# Designing a minibinder for a Thiothrix DUF5329 protein

The target is a DUF5329 domain-containing protein from Thiothrix.

Target sequence: MQRRLGWVFGLWILWSVPAWASDYQQEIKHLLNYIKTTDCDYQRNGLTYTGSEAVVHVQRKYDYFQAKINSAEDFVRLCATKSELTGQAYQVQCPNQAKQTSAAWLLKELQQFRQ

Starting binder sequence: MKDYDKKFYNFLKKKVKKYGSKKVKKLFKKFEKAFKKGKVDVKILKKMLKATKNSKIKLVLIGFIKAKENPDIDPDILLIDLMLELDDD

Modelled complex:
Amino acid sequence: MQRRLGWVFGLWILWSVPAWASDYQQEIKHLLNYIKTTDCDYQRNGLTYTGSEAVVHVQRKYDYFQAKINSAEDFVRLCATKSELTGQAYQVQCPNQAKQTSAAWLLKELQQFRQ
Amino acid sequence: MKDYDKKFYNFLKKKVKKYGSKKVKKLFKKFEKAFKKGKVDVKILKKMLKATKNSKIKLVLIGFIKAKENPDIDPDILLIDLMLELDDD
């Protein structure tokens, strides 16, 4: 009864997970870690945050928008692009580099990760 | 009265108490009187926004006014950004 189906069900459950869903979720995990571990200054509305502080903010927006996110690009657009309060783009300033938008910074890393 | 109105009110009360000018505090008392009767008086919020020079009070007022005037914006995302961008705690 249970003996005949147990190990076959385990295999089917594993095989039923779409590979493409796993790919973009791994990309988002990478981007969250990229934010968390950065030496760059993350800037919102003229205030400066470390990567470990910034990732908390981005994670909370990710948790909120998760049902609407179907790609790493959706994650960047909804969670890491701008303040909905002011409409101002988040900025990143890395040591010895010019300031850039958070969106451009993350999309560049996404492109490198996919290669 | 919606739940997000109370959250914005609590942010505004705290920031006006800590940073508000005499004029802003007087306007807030008028706003608070209407609020306790169940009315979010956006006209008074806009008067406070014009009167305040404090950036933190401005952010709360911008968020509150935006939530009331833009029903297509989810007020929870405005509150999340407000909480994180004020970072007083």
């Amino acid at each position: 009864m249970q003996r005949r189906l147990g190990w076959v069900f385990g295999l089917w459950i594993l095989w039923s997970v779409p590979a493409w869903a796993s790919d973009y979720q791994q990309e988002i995990k990478h981007l969250l870690n990229y934010i968390k571990t950065t030496d760059c200054d993350y800037q919102r509305n003229g205030l400066t945050y470390t990567g470990s502080e910034a990732v908390v903010h981005v994670q909370r927006k990710y948790d909120y928008f998760q049902a609407k996110i179907n790609s790493a690009e959706d994650f960047v657009r909804l969670c890491a692009t701008k303040s909905e309060l002011t409409g101002q783009a988040y900025q990143v300033q890395c040591p010895n580099q010019a300031k850039q938008t958070s969106a451009a910074w993350l999309l560049k890393e996404l492109q490198q990760f996919r290669q | 009265m919606k739940d997000y109105d109370k959250k914005f009110y609590n942010f505004l009360k705290k920031k006006v108490k800590k940073y508000g000018s005499k004029k802003v505090k007087k306007l807030f008392k008028k706003f608070e009187k209407a609020f306790k009767k169940g009315k979010v008086d956006v006209k008074i919020l806009k008067k406070m926004l014009k009167a305040t020079k404090n950036s933190k009070i401005k952010l709360v007022l911008i968020g509150f006014i935006k939530a009331k005037e833009n029903p297509d914006i989810d007020p929870d995302i405005l509150l999340i950004d407000l909480m994180l961008e004020l970072d007083d705690d």

All structures and binding effects described here come from computation, and none has been measured.

## The contacts of helices 4 and 5

The first variant changes the binder from K to Y at position 66 and E to H at position 85. K66 hydrogen-bonds to the backbone of target E84 and L85, and binder E85 to target N45 and S83. Predicted binding is weaker than for the starting design, which remains the parent, the best design so far. Neither new side chain keeps a steady contact, so the lost hydrogen bonds are a likely cause.

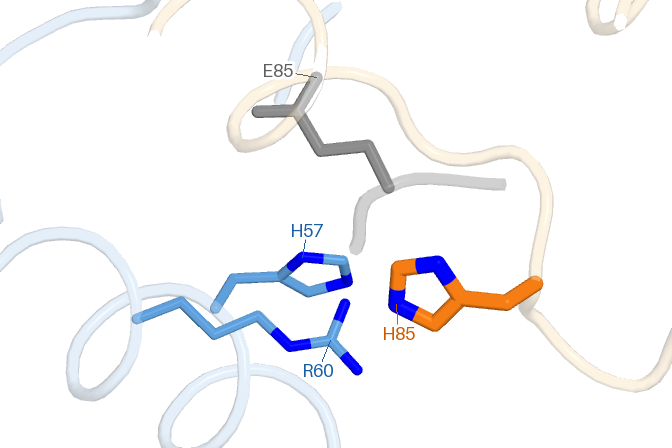
E to H at position 85 near target H57 and R60, with the old binder laid onto the new pose (old side chain gray, new orange, target residues blue). Each close-up shows one of several predicted models, with close polar atoms joined by dashes; the description keeps to bonds found in a majority of the models.

Next come I to V at position 80, which rests against target Y64, and D to N at position 87, which grazes target Y49. The variant scores level with the parent and is set aside. V80 touches target K61, Y64 and F65, while N87 has no stable partner. A smaller hydrophobic residue seems tolerable at 80.

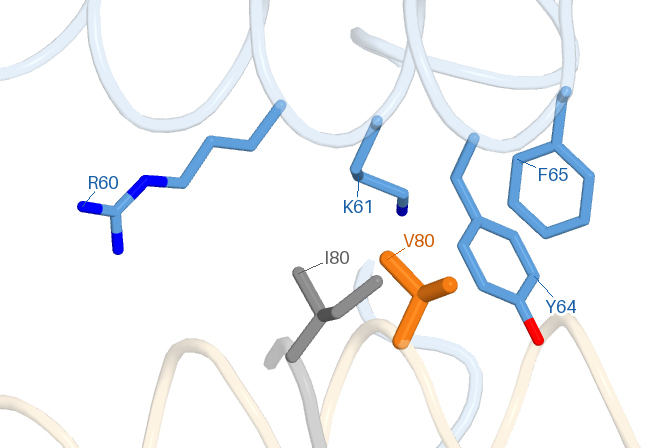
I to V at position 80, with target R60, K61, Y64 and F65.

Another variant pairs I to D at position 77 with M to F at position 83. I77 nestles among target K61, Y64, F65 and E84, and M83 lies against target R60. By the model, this variant is less likely to bind. D77 forms a salt bridge with target K68, but loses K61 and Y64 and brings its negative charge close to target E84. F83 loses R60. Either mutation could be responsible.

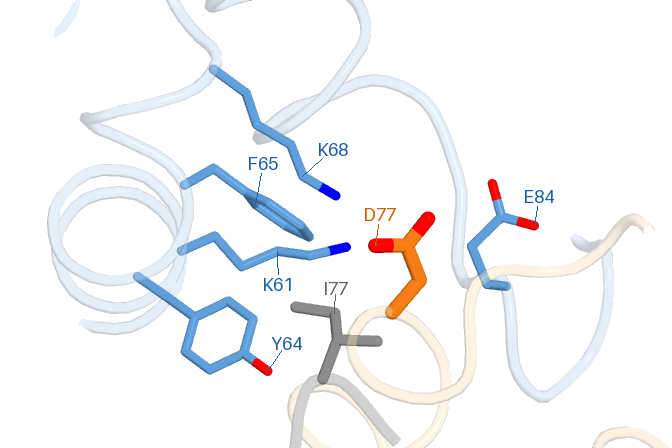
I to D at position 77, with target K61, Y64, F65, K68 and E84.

## Position 84 and the binder's body

V to D at position 24, away from the interface, comes with L to A at position 84, which leans on target H57 and R60. The variant scores above the parent and replaces it. A84 retains only H57 of that pair, and D24 makes no contact. A small side chain may let helix 5 settle more comfortably, but the mutations' effects cannot be separated.

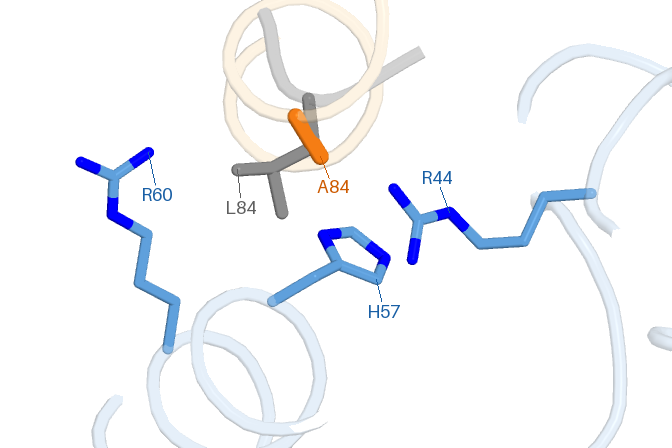
L to A at position 84, with target R44, H57 and R60.

K to P at position 2 and F to Y at position 11 alter residues with no lasting target contact. Predicted binding is stronger, and both are carried forward. The new residues also stay clear of the target, although binder D81 gains a hydrogen bond to the backbone of target L85. Any benefit is presumably indirect, perhaps through the binder's fold.

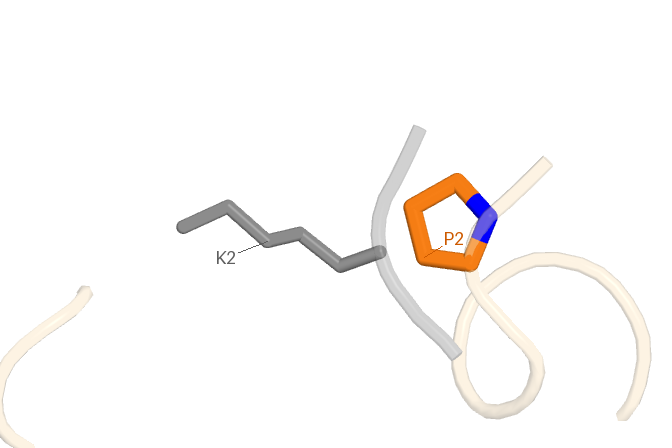
K to P at position 2, with no target residue near enough to draw.

I to V at position 44 affects another residue outside the interface, in helix 3. The model finds binding about as likely as before, so the parent stays. V44 also has no target partner, which may explain the indifference.

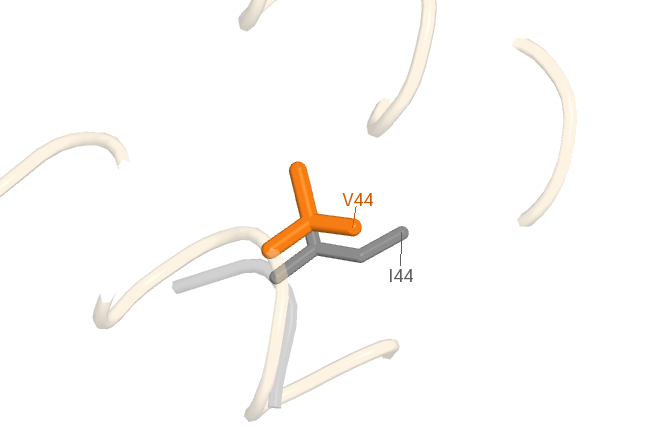
I to V at position 44, with no target residue near enough to draw.

## Helix 5 and its neighbors

D to V at position 24 restores the original noncontacting residue, while I to K at position 77 replaces the side chain lying among target K61, Y64, F65 and E84. The variant scores far below the parent. K77 loses K61 and Y64 and approaches the like charge of target R77. Lysine probably suits this partly aromatic patch poorly, though the reversion may contribute.

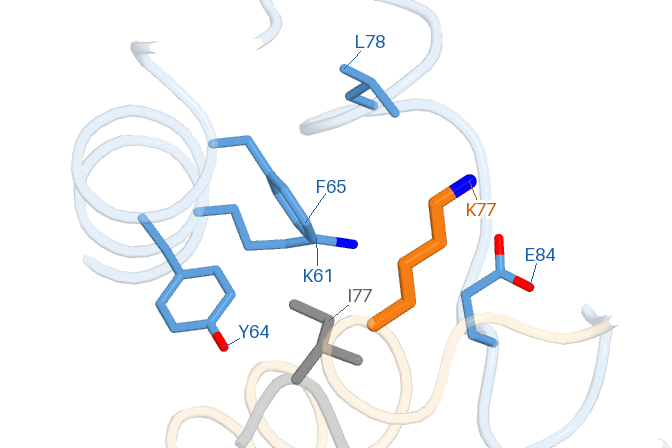
I to K at position 77, with target K61, Y64, F65, L78 and E84.

The next mutations are D to R at position 81 and E to H at position 85. In the parent, D81 forms a salt bridge with target K61 and hydrogen bonds to target H57 and the backbone of E84 and L85. Binder E85 pairs with target R44 and hydrogen-bonds to N45 and Y49. Predicted binding is far weaker, and the model cannot place the binder reliably. Removing both acids from a positively charged surface is a plausible cause.

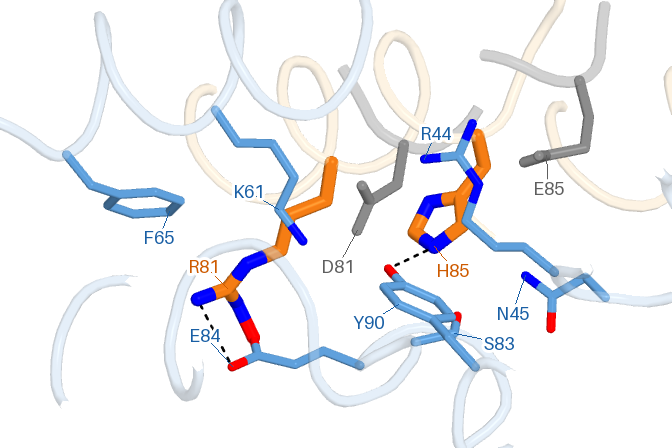
D to R at position 81 and E to H at position 85, with target R44, N45, K61, F65, S83, E84 and Y90.

D to W at position 74 replaces a hydrogen-bond partner of target Y64, and L to F at position 82 replaces a neighbor of target L85. By the model, the variant is much less likely to bind. No dependable pose emerges, so crowding by either ring is only a guess.

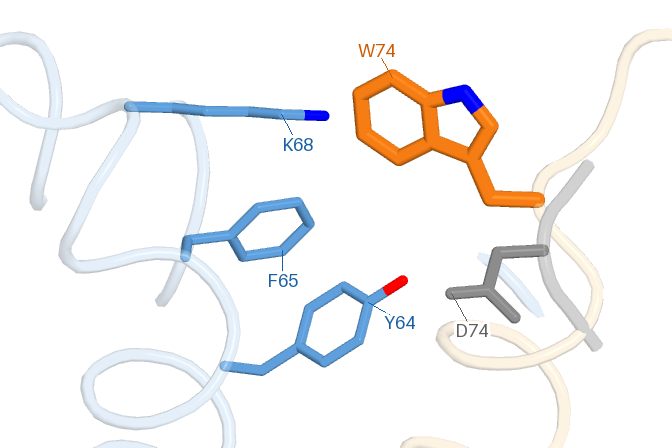
D to W at position 74, with target Y64, F65 and K68.

D to N at position 81 alters the partner of target K61 and H57. It accompanies A to Y at position 84, which touches target H57 and bonds to R44 through its backbone. This variant scores far below the parent. Y84 gains a hydrogen bond to target R60, but neutral N81 keeps only target E84, and binder E85 loses its salt bridge to R44. Lost charge pairing and added bulk may both matter.

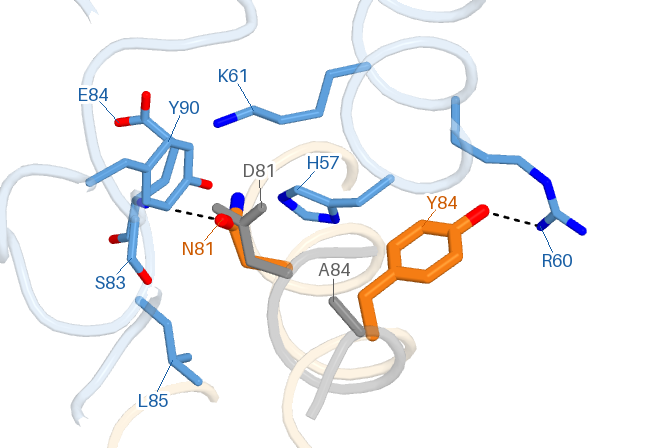
D to N at position 81 and A to Y at position 84, with target H57, R60, K61, S83, E84, L85 and Y90.

L to V at position 78 shortens a residue touching target E84, while D to E at position 81 lengthens the acid paired with target K61. Predicted binding is weaker. V78 only brushes target L85. E81 forms salt bridges with target R44 and K61 but loses H57, and binder K66 and A84 lose their hydrogen bonds. The longer acid may disturb its neighbors, though V78 could also be the cause.

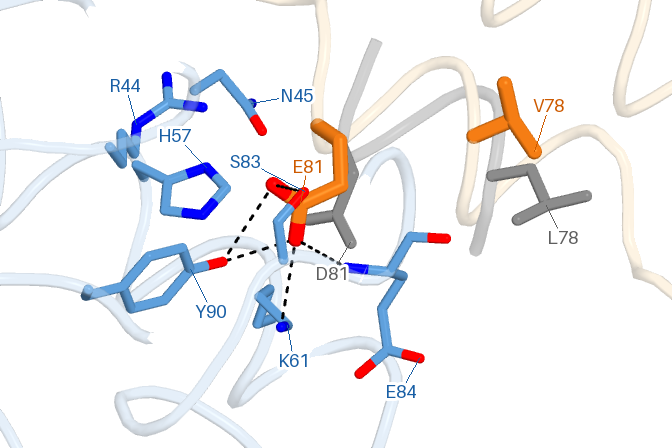
D to E at position 81 and L to V at position 78, with target R44, N45, H57, K61, S83, E84 and Y90.

## Around the target's E84–L85 loop

G to A at position 63, which skims target L85, is combined with L to K at position 78, which contacts target E84. The variant scores far below the parent and has no convincing placement. An added methyl group might crowd the loop, or lysine might disrupt the hydrophobic packing beside it.

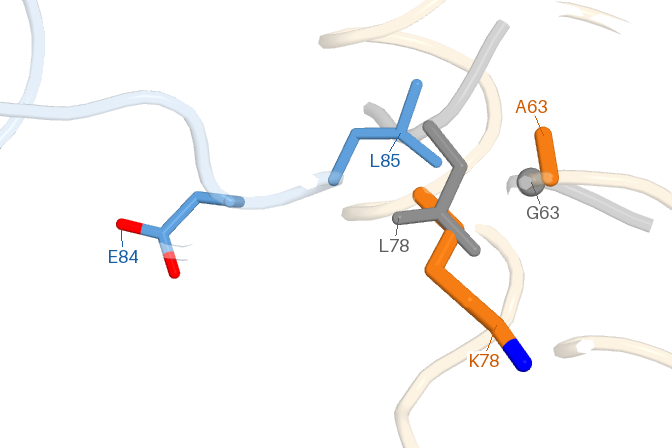
L to K at position 78 and G to A at position 63, with target E84 and L85.

L to T at position 59 and L to Y at position 82 replace leucines that flank target L85, with L59 also touching target N45. The model rates binding as much less likely and leaves the pose uncertain. Both variants with a ring at 82 fare this way, suggesting limited room, but each carries a second mutation.

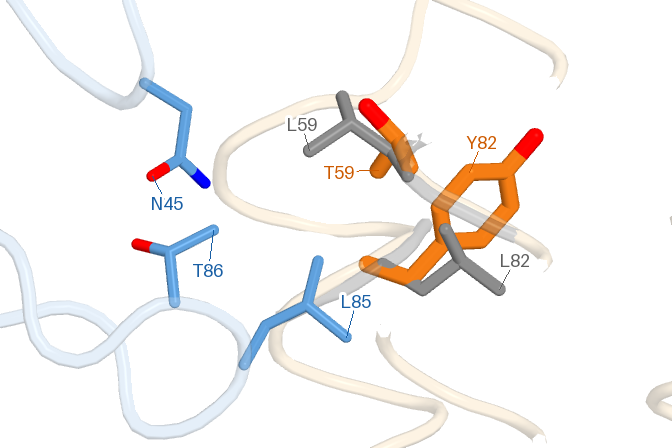
L to T at position 59 and L to Y at position 82, laid onto the parent's pose, with target N45, L85 and T86.

## Facing the target's R60–F65 stretch

I to A at position 77, on its own, trims the side chain that meets target K61, Y64, F65 and E84. Predicted binding is far weaker. A77 keeps F65 and E84 but no longer reaches K61 or Y64. No charge is introduced, so lost packing appears sufficient to cause a large drop.

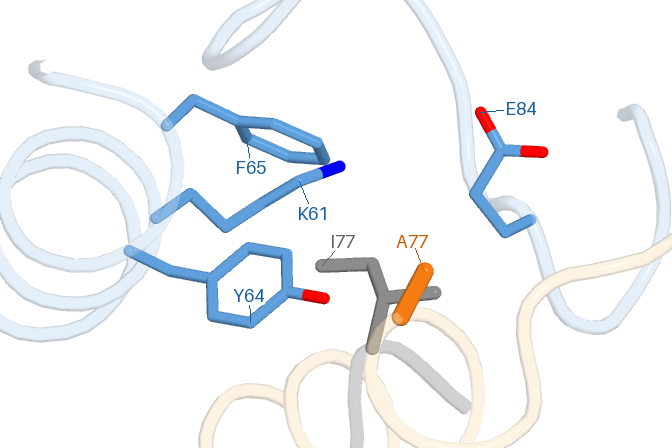
I to A at position 77, with target K61, Y64, F65 and E84.

M to E at position 83 changes a residue that has no steady contact in the present parent. The variant scores above that parent and takes its place. E83 forms a salt bridge with target R60, and binder I80 now touches R60 too. Complementing this positive charge is the likely benefit.

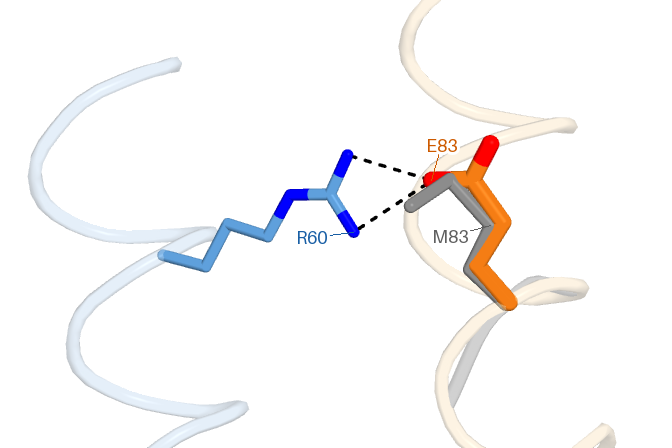
M to E at position 83, with target R60.

I to Y at position 77 puts a ring where isoleucine contacts target K61, Y64, F65 and E84. By the model, the variant is much less likely to bind, and the parent stays. Y77 hydrogen-bonds to target K68 but loses K61 and Y64, as every replacement here does. The site seems to need isoleucine's shape, which extra size cannot supply.

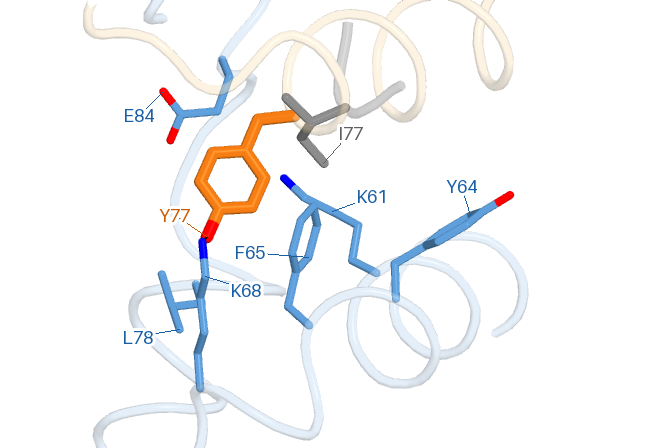
I to Y at position 77, with target K61, Y64, F65, K68, L78 and E84.

## What the target asks of a binder

The best design carries K to P at position 2, F to Y at 11, V to D at 24, M to E at 83 and L to A at 84. Its predicted binding is far stronger than that of the starting design, and its interface is modelled with confidence.

Final binder sequence: MPDYDKKFYNYLKKKVKKYGSKKDKKLFKKFEKAFKKGKVDVKILKKMLKATKNSKIKLVLIGFIKAKENPDIDPDILLIDLEAELDDD

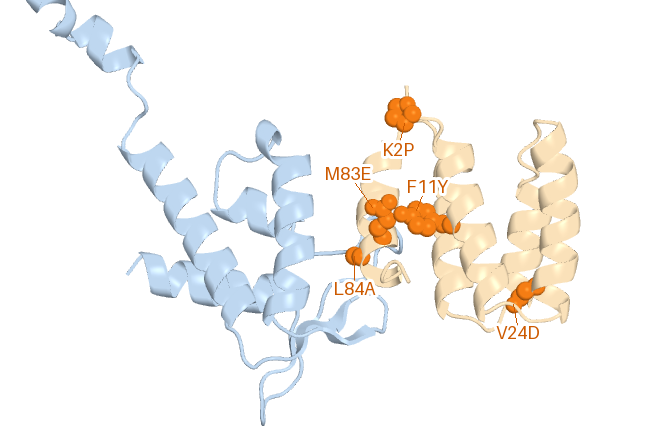
The final complex, with the target pale blue, the binder pale orange and side chains that differ from the start as orange spheres.

The predictions favor a helix 5 that combines fitted hydrophobic residues with well-placed acids. Binder I77 fills the patch at target K61, Y64 and F65, supported by isoleucine or valine at 80. Binder D81, E83 and E85 pair with target K61, R60 and R44, respectively, and alanine suffices at 84. Binder L59, I62 and L82 surround target L85, while binder K66 and D74 hydrogen-bond to the backbone of target E84 and to target Y64.

The clearest predicted warning is against shrinking I77 or making it aromatic. Evidence from paired mutations also argues against a charge at 77, changing the charge or length of D81, removing the acid at 85, and placing rings at 82.